# Editing a minibinder against the toxin CcdB

The target is the toxin CcdB from Burkholderiales.

Target sequence: MARFDVYRHPDTALRKLTPYLLDVQNNFIDRVASRVVIPLRHAAAFGPRMRDLNPLFDIAGEDVVLDSAALAAFPAAGLKQPVASLLTHRDDIVVALDTLFGSY

Starting binder: MNVKIVARFAAKDIRMLVLYDFDTGEYSLIVLYRDRDGEDQILPLDVPARAVPALIDYINSLDLQNEPPEDVVDLVAEFLEEHS

The predicted pose of the binder on its target:
Amino acid sequence: MARFDVYRHPDTALRKLTPYLLDVQNNFIDRVASRVVIPLRHAAAFGPRMRDLNPLFDIAGEDVVLDSAALAAFPAAGLKQPVASLLTHRDDIVVALDTLFGSY
Amino acid sequence: MNVKIVARFAAKDIRMLVLYDFDTGEYSLIVLYRDRDGEDQILPLDVPARAVPALIDYINSLDLQNEPPEDVVDLVAEFLEEHS
Repeated sequence: MARFDVYRHPDTALRKLTPYLLDVQNNFIDRVASRVVIPLRHAAAFGPRMRDLNPLFDIAGEDVVLDSAALAAFPAAGLKQPVASLLTHRDDIVVALDTLFGSY
Repeated sequence: MNVKIVARFAAKDIRMLVLYDFDTGEYSLIVLYRDRDGEDQILPLDVPARAVPALIDYINSLDLQNEPPEDVVDLVAEFLEEHS
């Protein structure tokens, strides 16, 4: 698994609104069974976007929005076989993380 | 995922969020930092609910601007182990 890998949401009940999870963690930490992820929501169901916080991406023909405010720890065991990568959108994702965490 | 930001800390090379996850009922500390090799790192730590006010006070006592980020991560992880 690599930073910015995209996984299908392992809970099929949640895929209606949240088809994917984005892995934003760049290192594997052996003692922690979780990784930091951000949900990717169907754009049609997301409401108003903040440009910097909620960038829009295309995954397999689906418009998805990075719901950065829902960043959370997720069990690493539930993240298997990435279906896409958003590495080419690294700068937009980094801006979203900077916006979420705030400046110093 | 359905979370609330409880606290936010920011310095030059380290930023942290204390989160409450409404789906699990649990708190986490998410640390974003630059390690000694200059690489950006992000790390989740579990936070016992009873420890949240003390964790916030502890982080406020640290010199986040001048302490090496990896030392801060170690100190906070040790604090959380002692309060687990």

Every structure and every effect on binding described here is a computed prediction, and none has been measured.

## Across the binder's strands

Problem 1. What does R15M, in the binder's second strand, do to the starting design?

Solution. The edit is predicted to be harmful, so the start remains the running best. Binder Arg15 forms a salt bridge with target Asp98, lies against Phe101 and hydrogen-bonds to the backbone of Gly102. The variant cannot be placed reliably on the target. Methionine is also long, but lacks the charge and hydrogen-bond donors that probably matter here.

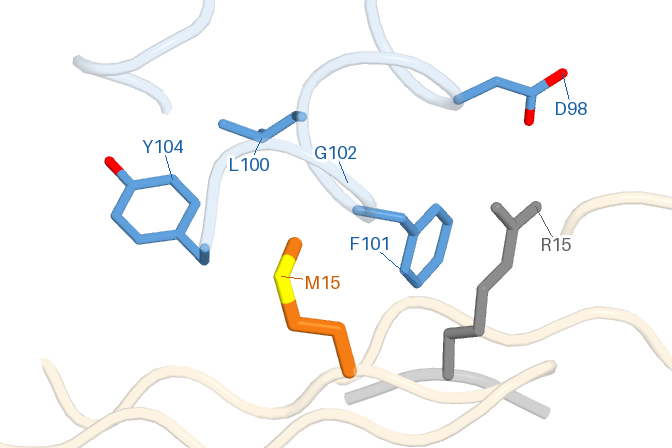
R15M near target Asp98, Phe101 and Gly102, with the old side chain in gray, the new one in orange and target residues in blue. Only one of the repeated predictions is pictured each time, with dashes for its possible hydrogen bonds; only those that persist from model to model count as bonds in the text.

Problem 2. How does M1Y+I30L, at the N-terminus and in the third strand, fare?

Solution. This pair is predicted to be very harmful. Binder Met1 originally rests on target Val37, Ile38, Pro39 and Ala72, and binder Ile30 on target Val36, Leu71 and Phe101. Afterward, no dependable complex emerges. Either new shape could disturb these nonpolar fits, and this step cannot separate them.

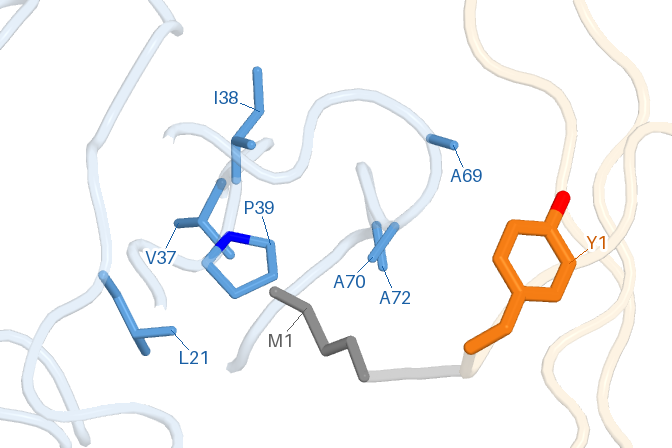
M1Y, overlaid on the earlier pose, near target Val37, Ile38, Pro39 and Ala72.

Problem 3. What follows from V3W+I42Q, in the first and fourth strands?

Solution. The prediction is strongly harmful. Binder Val3 touches target Ala70, while binder Ile42 meets target Val24, Gln25 and Val36. The variant's placement is uncertain. Tryptophan may crowd a small site, glutamine may be too polar to bury, or both.

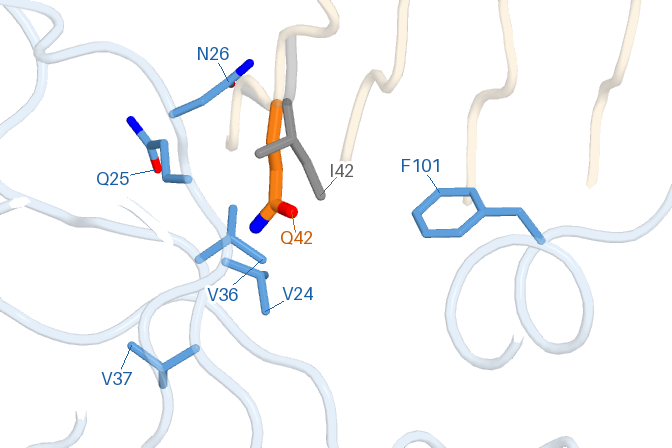
I42Q, overlaid on the earlier pose, near target Val24, Gln25 and Val36.

Problem 4. What is the effect of M16L, in the second strand?

Solution. It is predicted to be harmful. Binder Met16 only grazes target Phe101, yet the leucine variant has no well-defined binding mode. So faint a contact does not explain the loss.

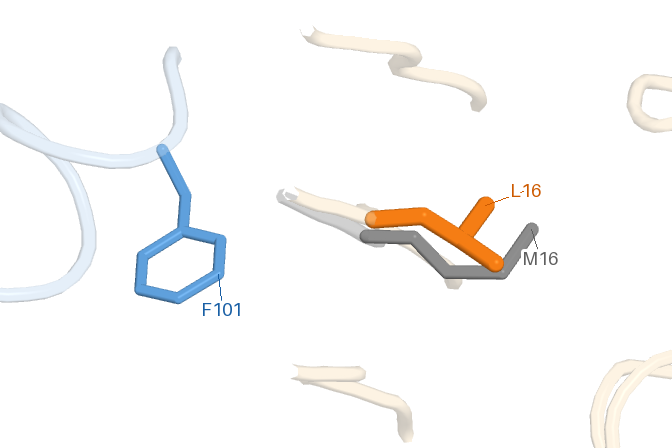
M16L beside target Phe101.

Problem 5. How does D21V+Q41S, in the second and fourth strands, compare with the running best?

Solution. Together the edits are predicted to be harmful. Binder Asp21 has no consistent partner on the target, and binder Gln41 just brushes target Asn26. The edited complex is uncertain, and these sparse contacts offer no clear reason why.

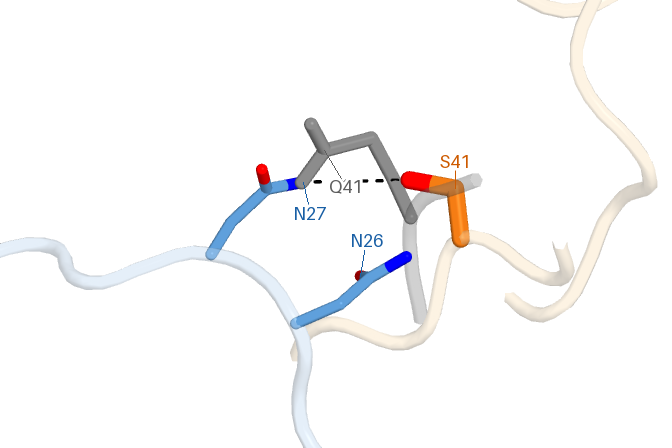
Q41S beside target Asn26 and Asn27.

Problem 6. What happens with K12R+L43P, in a loop and the fourth strand?

Solution. A very harmful effect is predicted. Binder Lys12 lies against target Tyr104, and binder Leu43 against target Ile29, but the variant gives no trustworthy contacts to compare. Proline lacks a backbone amide hydrogen and often distorts strands, which makes it a plausible cause, although neither edit is tested alone.

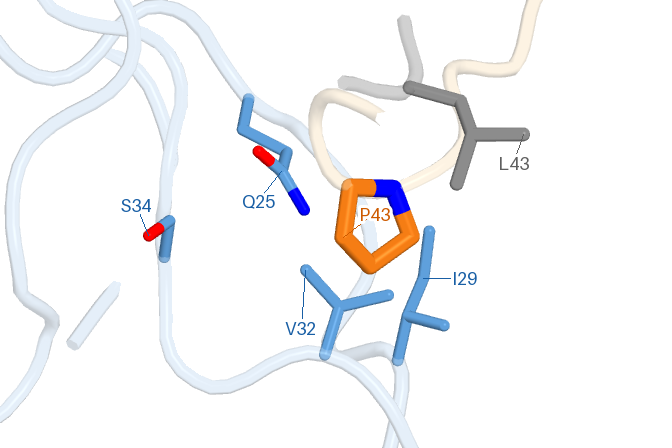
L43P, overlaid on the earlier pose, near target Gln25, Ile29, Val32 and Ser34.

## The nonpolar face

Problem 7. What does L17R do in the second strand?

Solution. Arginine here is predicted to be severely harmful. Binder Leu17 nestles against target Leu100 and Phe101, whereas the variant finds no convincing position. Burying a charge among these hydrophobic side chains is probably costly, and arginine may also be too long.

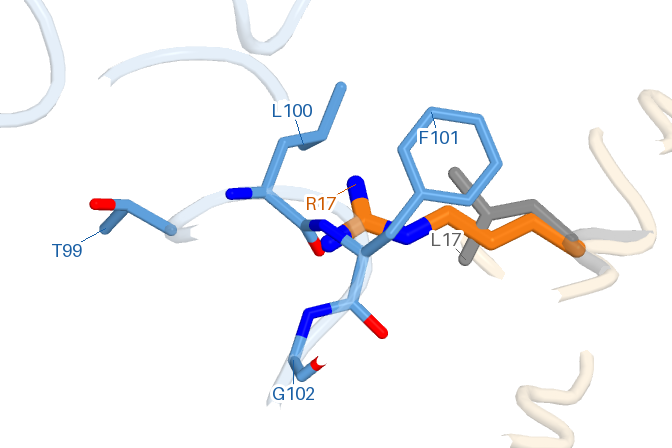
L17R, overlaid on the earlier pose, near target Leu100 and Phe101.

Problem 8. How does V3L+I30V, in the first and third strands, turn out?

Solution. The combination is predicted to be very harmful. It enlarges the binder side chain facing target Ala70 and shortens the one facing target Val36, Leu71 and Phe101, leaving the bound arrangement in doubt. Both replacements are hydrophobic, which suggests that shape matters at one or both sites.

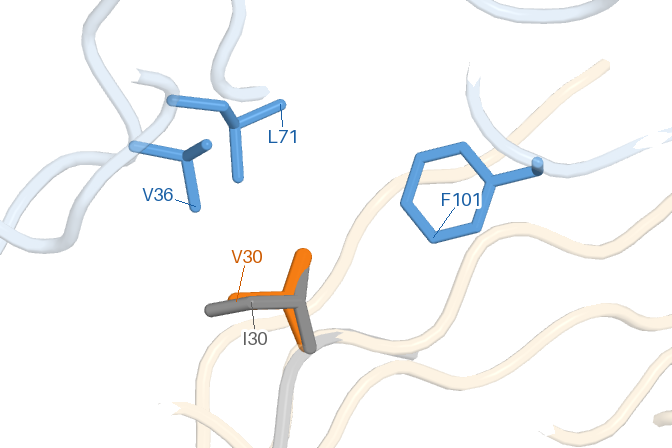
I30V beside target Val36, Leu71 and Phe101.

Problem 9. What comes of L17F, which puts an aromatic ring in the second strand?

Solution. It is predicted to be highly harmful. Binder Leu17's fit against target Leu100 and Phe101 gives way to an unreliable complex. Since uncharged phenylalanine fares as poorly as arginine, limited room is a reasonable explanation for both.

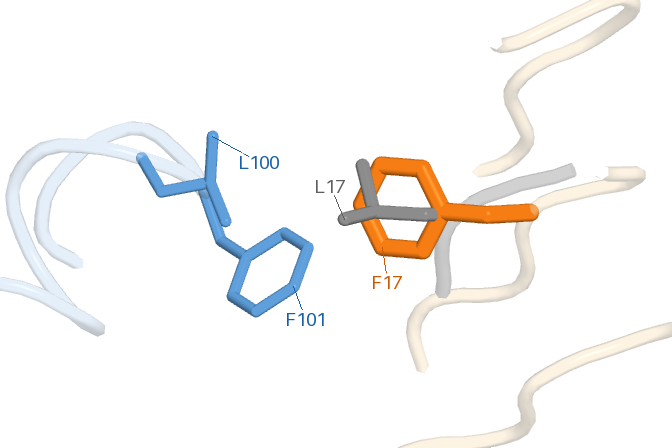
L17F beside target Leu100 and Phe101.

Problem 10. How does the first strand respond to V3F?

Solution. The edit is predicted to be harmful. Binder Val3 sits against target Ala70, and where the new ring would sit is unclear. Every larger residue tried here belongs to a poorer design, suggesting a tight space, though only this step isolates the position.

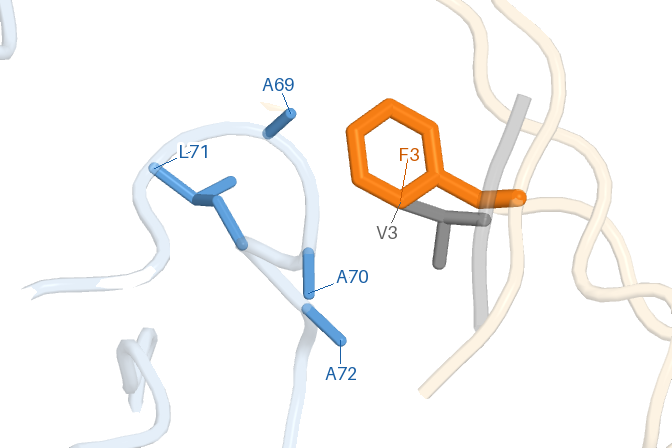
V3F near target Ala69, Ala70, Leu71 and Ala72.

Problem 11. What does I30L do by itself?

Solution. Alone it is predicted to be harmful, though less so than M1Y+I30L, which hints that M1Y adds its own cost. The contacts of binder Ile30 with target Val36, Leu71 and Phe101 have no dependable counterpart in the variant. Leucine is the same size but branches farther from the backbone, so isoleucine's shape seems to suit this patch or its own strand better.

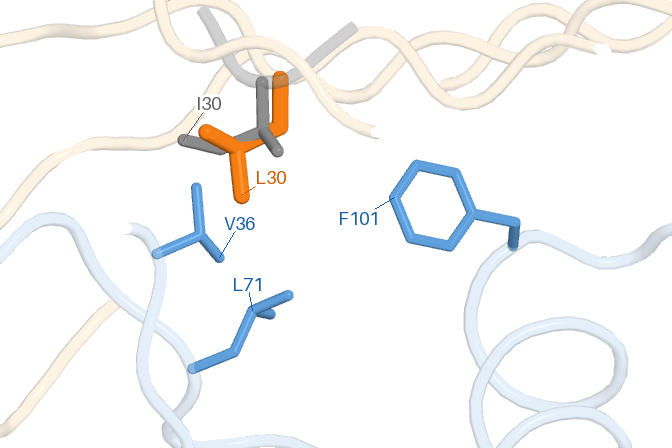
I30L beside target Val36, Leu71 and Phe101.

Problem 12. What is the result of I42W, in the fourth strand?

Solution. The predicted effect is very harmful. Binder Ile42 fits against target Val24, Gln25 and Val36, while the tryptophan variant lacks a settled position. The ring is probably too bulky. Along with the less clear-cut glutamine result, this points to a medium-sized nonpolar side chain.

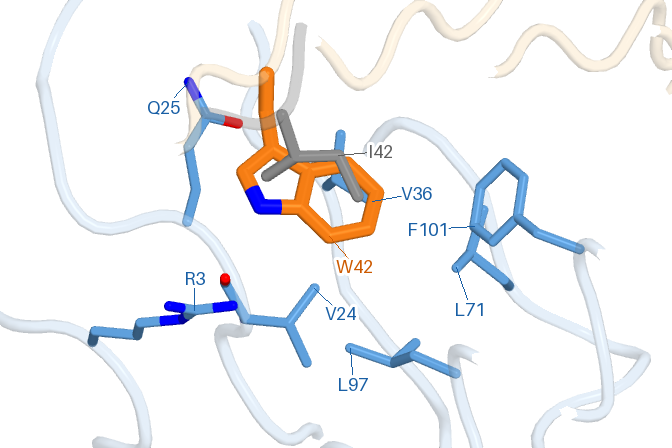
I42W near target Val24, Gln25, Val36 and Phe101.

## Around the target's C-terminus

Problem 13. How does R8L, in the first strand, change the design?

Solution. It is predicted to be strongly harmful. Binder Arg8 hydrogen-bonds to the backbone of target Leu100 and Phe101, at the end of a helix. Such exposed carbonyls suit a positively charged donor. Leucine's side chain cannot make these bonds, which may be why no clear complex results.

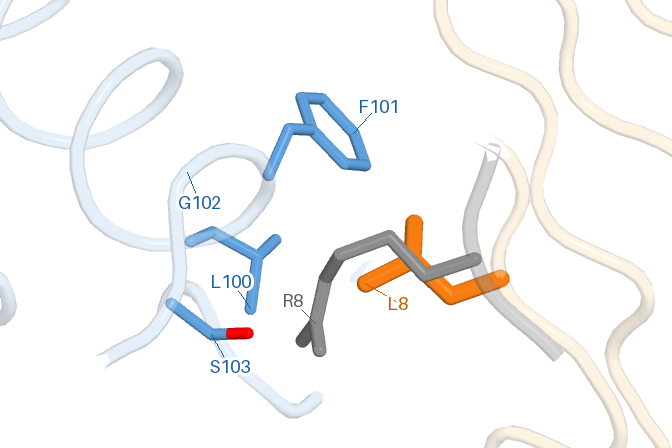
R8L near target Leu100, Phe101, Gly102 and Ser103.

Problem 14. What does L17I do in the second strand?

Solution. This edit is predicted to be harmless, but brings no clear gain and is not kept. Binder Ile17 still meets target Phe101, though it loses leucine's contact with target Leu100. The position appears to accept either branching pattern in an aliphatic side chain of this size.

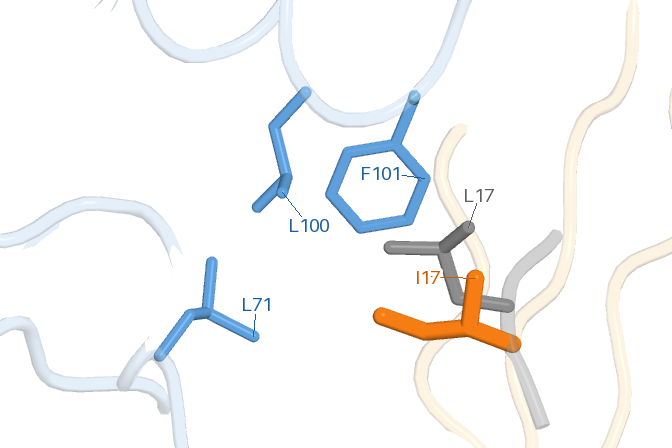
L17I near target Leu71, Leu100 and Phe101.

Problem 15. What happens with K12R+L32R, in a loop and the third strand?

Solution. The pair is predicted to be very helpful, and both edits enter the running best. Binder Leu32 simply leans on target Phe101. Arg32 keeps that contact, also lies against target Leu97 and Tyr104, forms a salt bridge with Asp98 and hydrogen-bonds to the backbone of Leu97. Its own backbone bonds to target Tyr104, as does that of binder Tyr33. Binder Arg15 gains contact with target Tyr104 and a hydrogen bond to the backbone of Ser103.

Binder Arg12, meanwhile, only skims target Tyr104, where lysine made firmer contact. L32R looks like the main contributor, since arginine offers both a nonpolar stem and a charged tip to this mixed surface, but no variant isolates it.

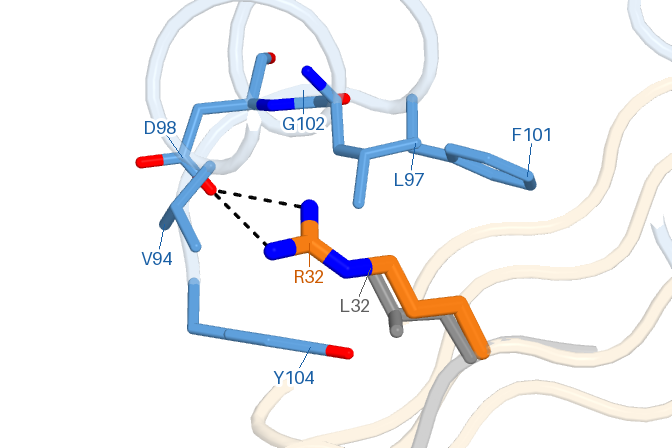
L32R near target Leu97, Asp98, Phe101 and Tyr104.

## The rim and the region around target Leu71

Problem 16. What is the effect of E81V, in the binder's second helix?

Solution. The change is predicted to be harmless, with no real benefit, so the running best keeps Glu81. Neither side chain holds a steady contact with the target in this comparison, which fits the neutral result.

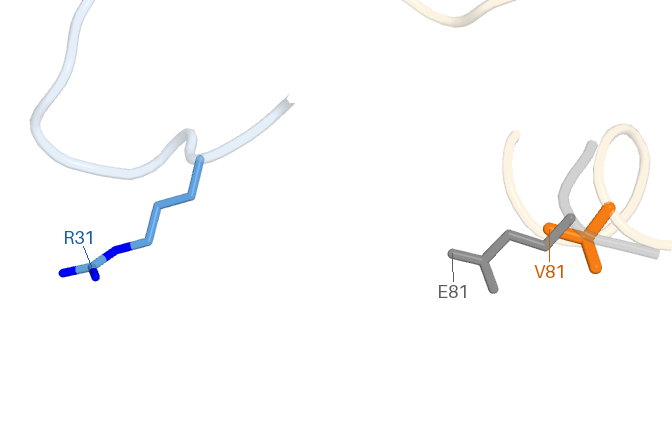
E81V with target Arg31.

Problem 17. How does D46P, in the fourth strand, fare?

Solution. It is predicted to be helpful and is carried forward. Binder Asp46 makes only glancing contact with target Ser34, and Pro46 has no lasting partner, so these contacts do not explain the gain. Proline might restrict the nearby backbone to a useful shape.

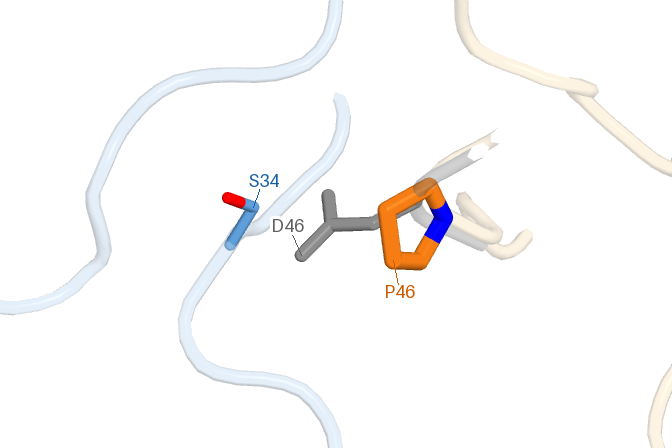
D46P with target Ser34.

Problem 18. What follows from D21M, in the second strand?

Solution. Methionine is predicted to be very harmful. In the running best, binder Asp21 scarcely reaches target Ala72, yet the variant cannot be positioned with confidence. The contacts leave this unexplained, although the earlier loss with D21V+Q41S is compatible with a role for aspartate in the binder's own structure.

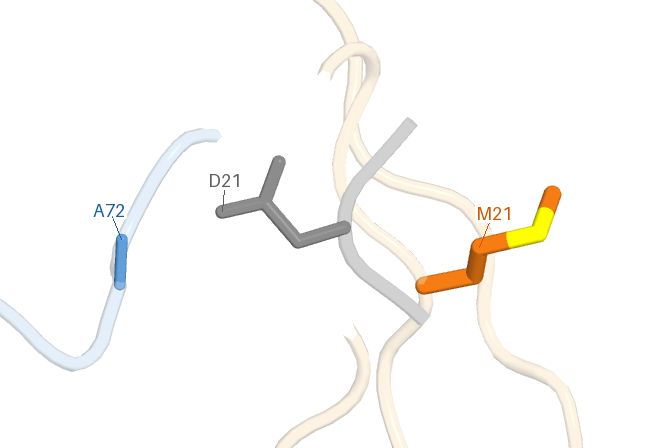
D21M with target Ala72.

Problem 19. What does L19R do in the same strand?

Solution. The edit is predicted to be severely harmful and is not kept. Binder Leu19 rests against target Leu71, and the arginine variant has no reliable bound arrangement. A long, charged side chain probably suits this nonpolar spot poorly.

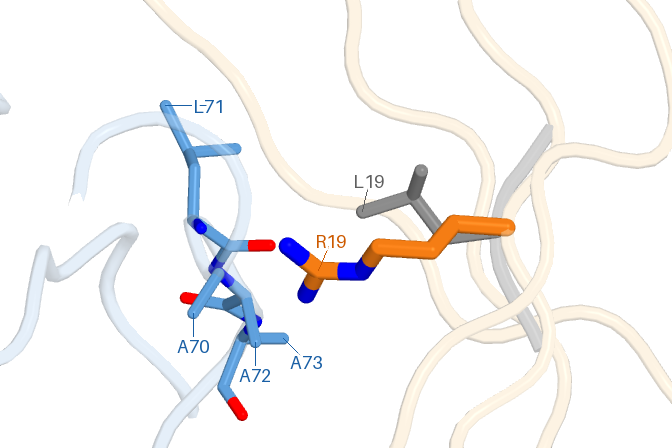
L19R, overlaid on the earlier pose, near target Ala70, Leu71, Ala72 and Ala73.

## The whole interface

The best design overall carries K12R+L32R+D46P and is predicted to be far better than the start.

Final binder: MNVKIVARFAARDIRMLVLYDFDTGEYSLIVRYRDRDGEDQILPLPVPARAVPALIDYINSLDLQNEPPEDVVDLVAEFLEEHS

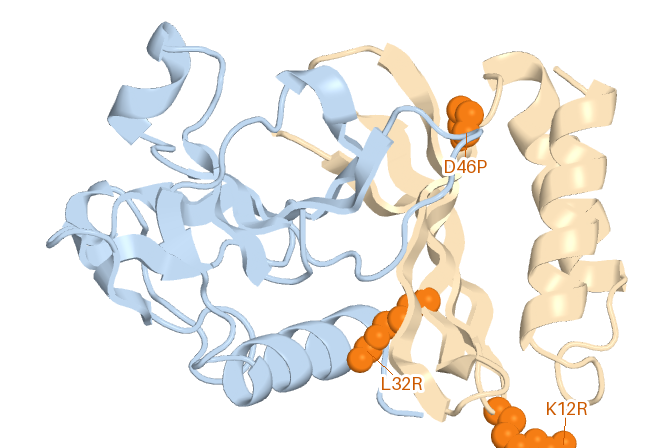
The final complex, with the target in pale blue, the binder in pale orange and side chains that differ from the start as orange spheres.

The predictions favor a closely fitted aliphatic face. Binder Ile30 and Ile42 both meet target Val36 and Phe101, binder Leu17 also meets Phe101, and binder Leu19 covers target Leu71. Binder Val3 appears best kept small, while position 17 accepts leucine or isoleucine. Binder Met1, Leu43 and Pro44 extend this surface, though none is tested alone.

At the target's C-terminus, the predictions favor arginine at binder positions 8, 15 and 32. All hydrogen-bond to the target's backbone, and in the final model Arg32 holds the salt bridge to target Asp98 that Arg15 makes at the start. At the rim, proline is favored at binder position 46. The final model also pairs binder Asp40 with target Arg3 and binder Glu81 with target Arg31, but no step shows that these salt bridges are needed.

The changes to avoid, according to these predictions, are aromatic bulk at binder positions 3, 17 and 42, arginine at 17 or 19, reshaping Ile30, and removing the hydrogen-bond donors of Arg8 or Arg15. Binder Met16 and Asp21 are also better left in place, even though they hardly meet the target.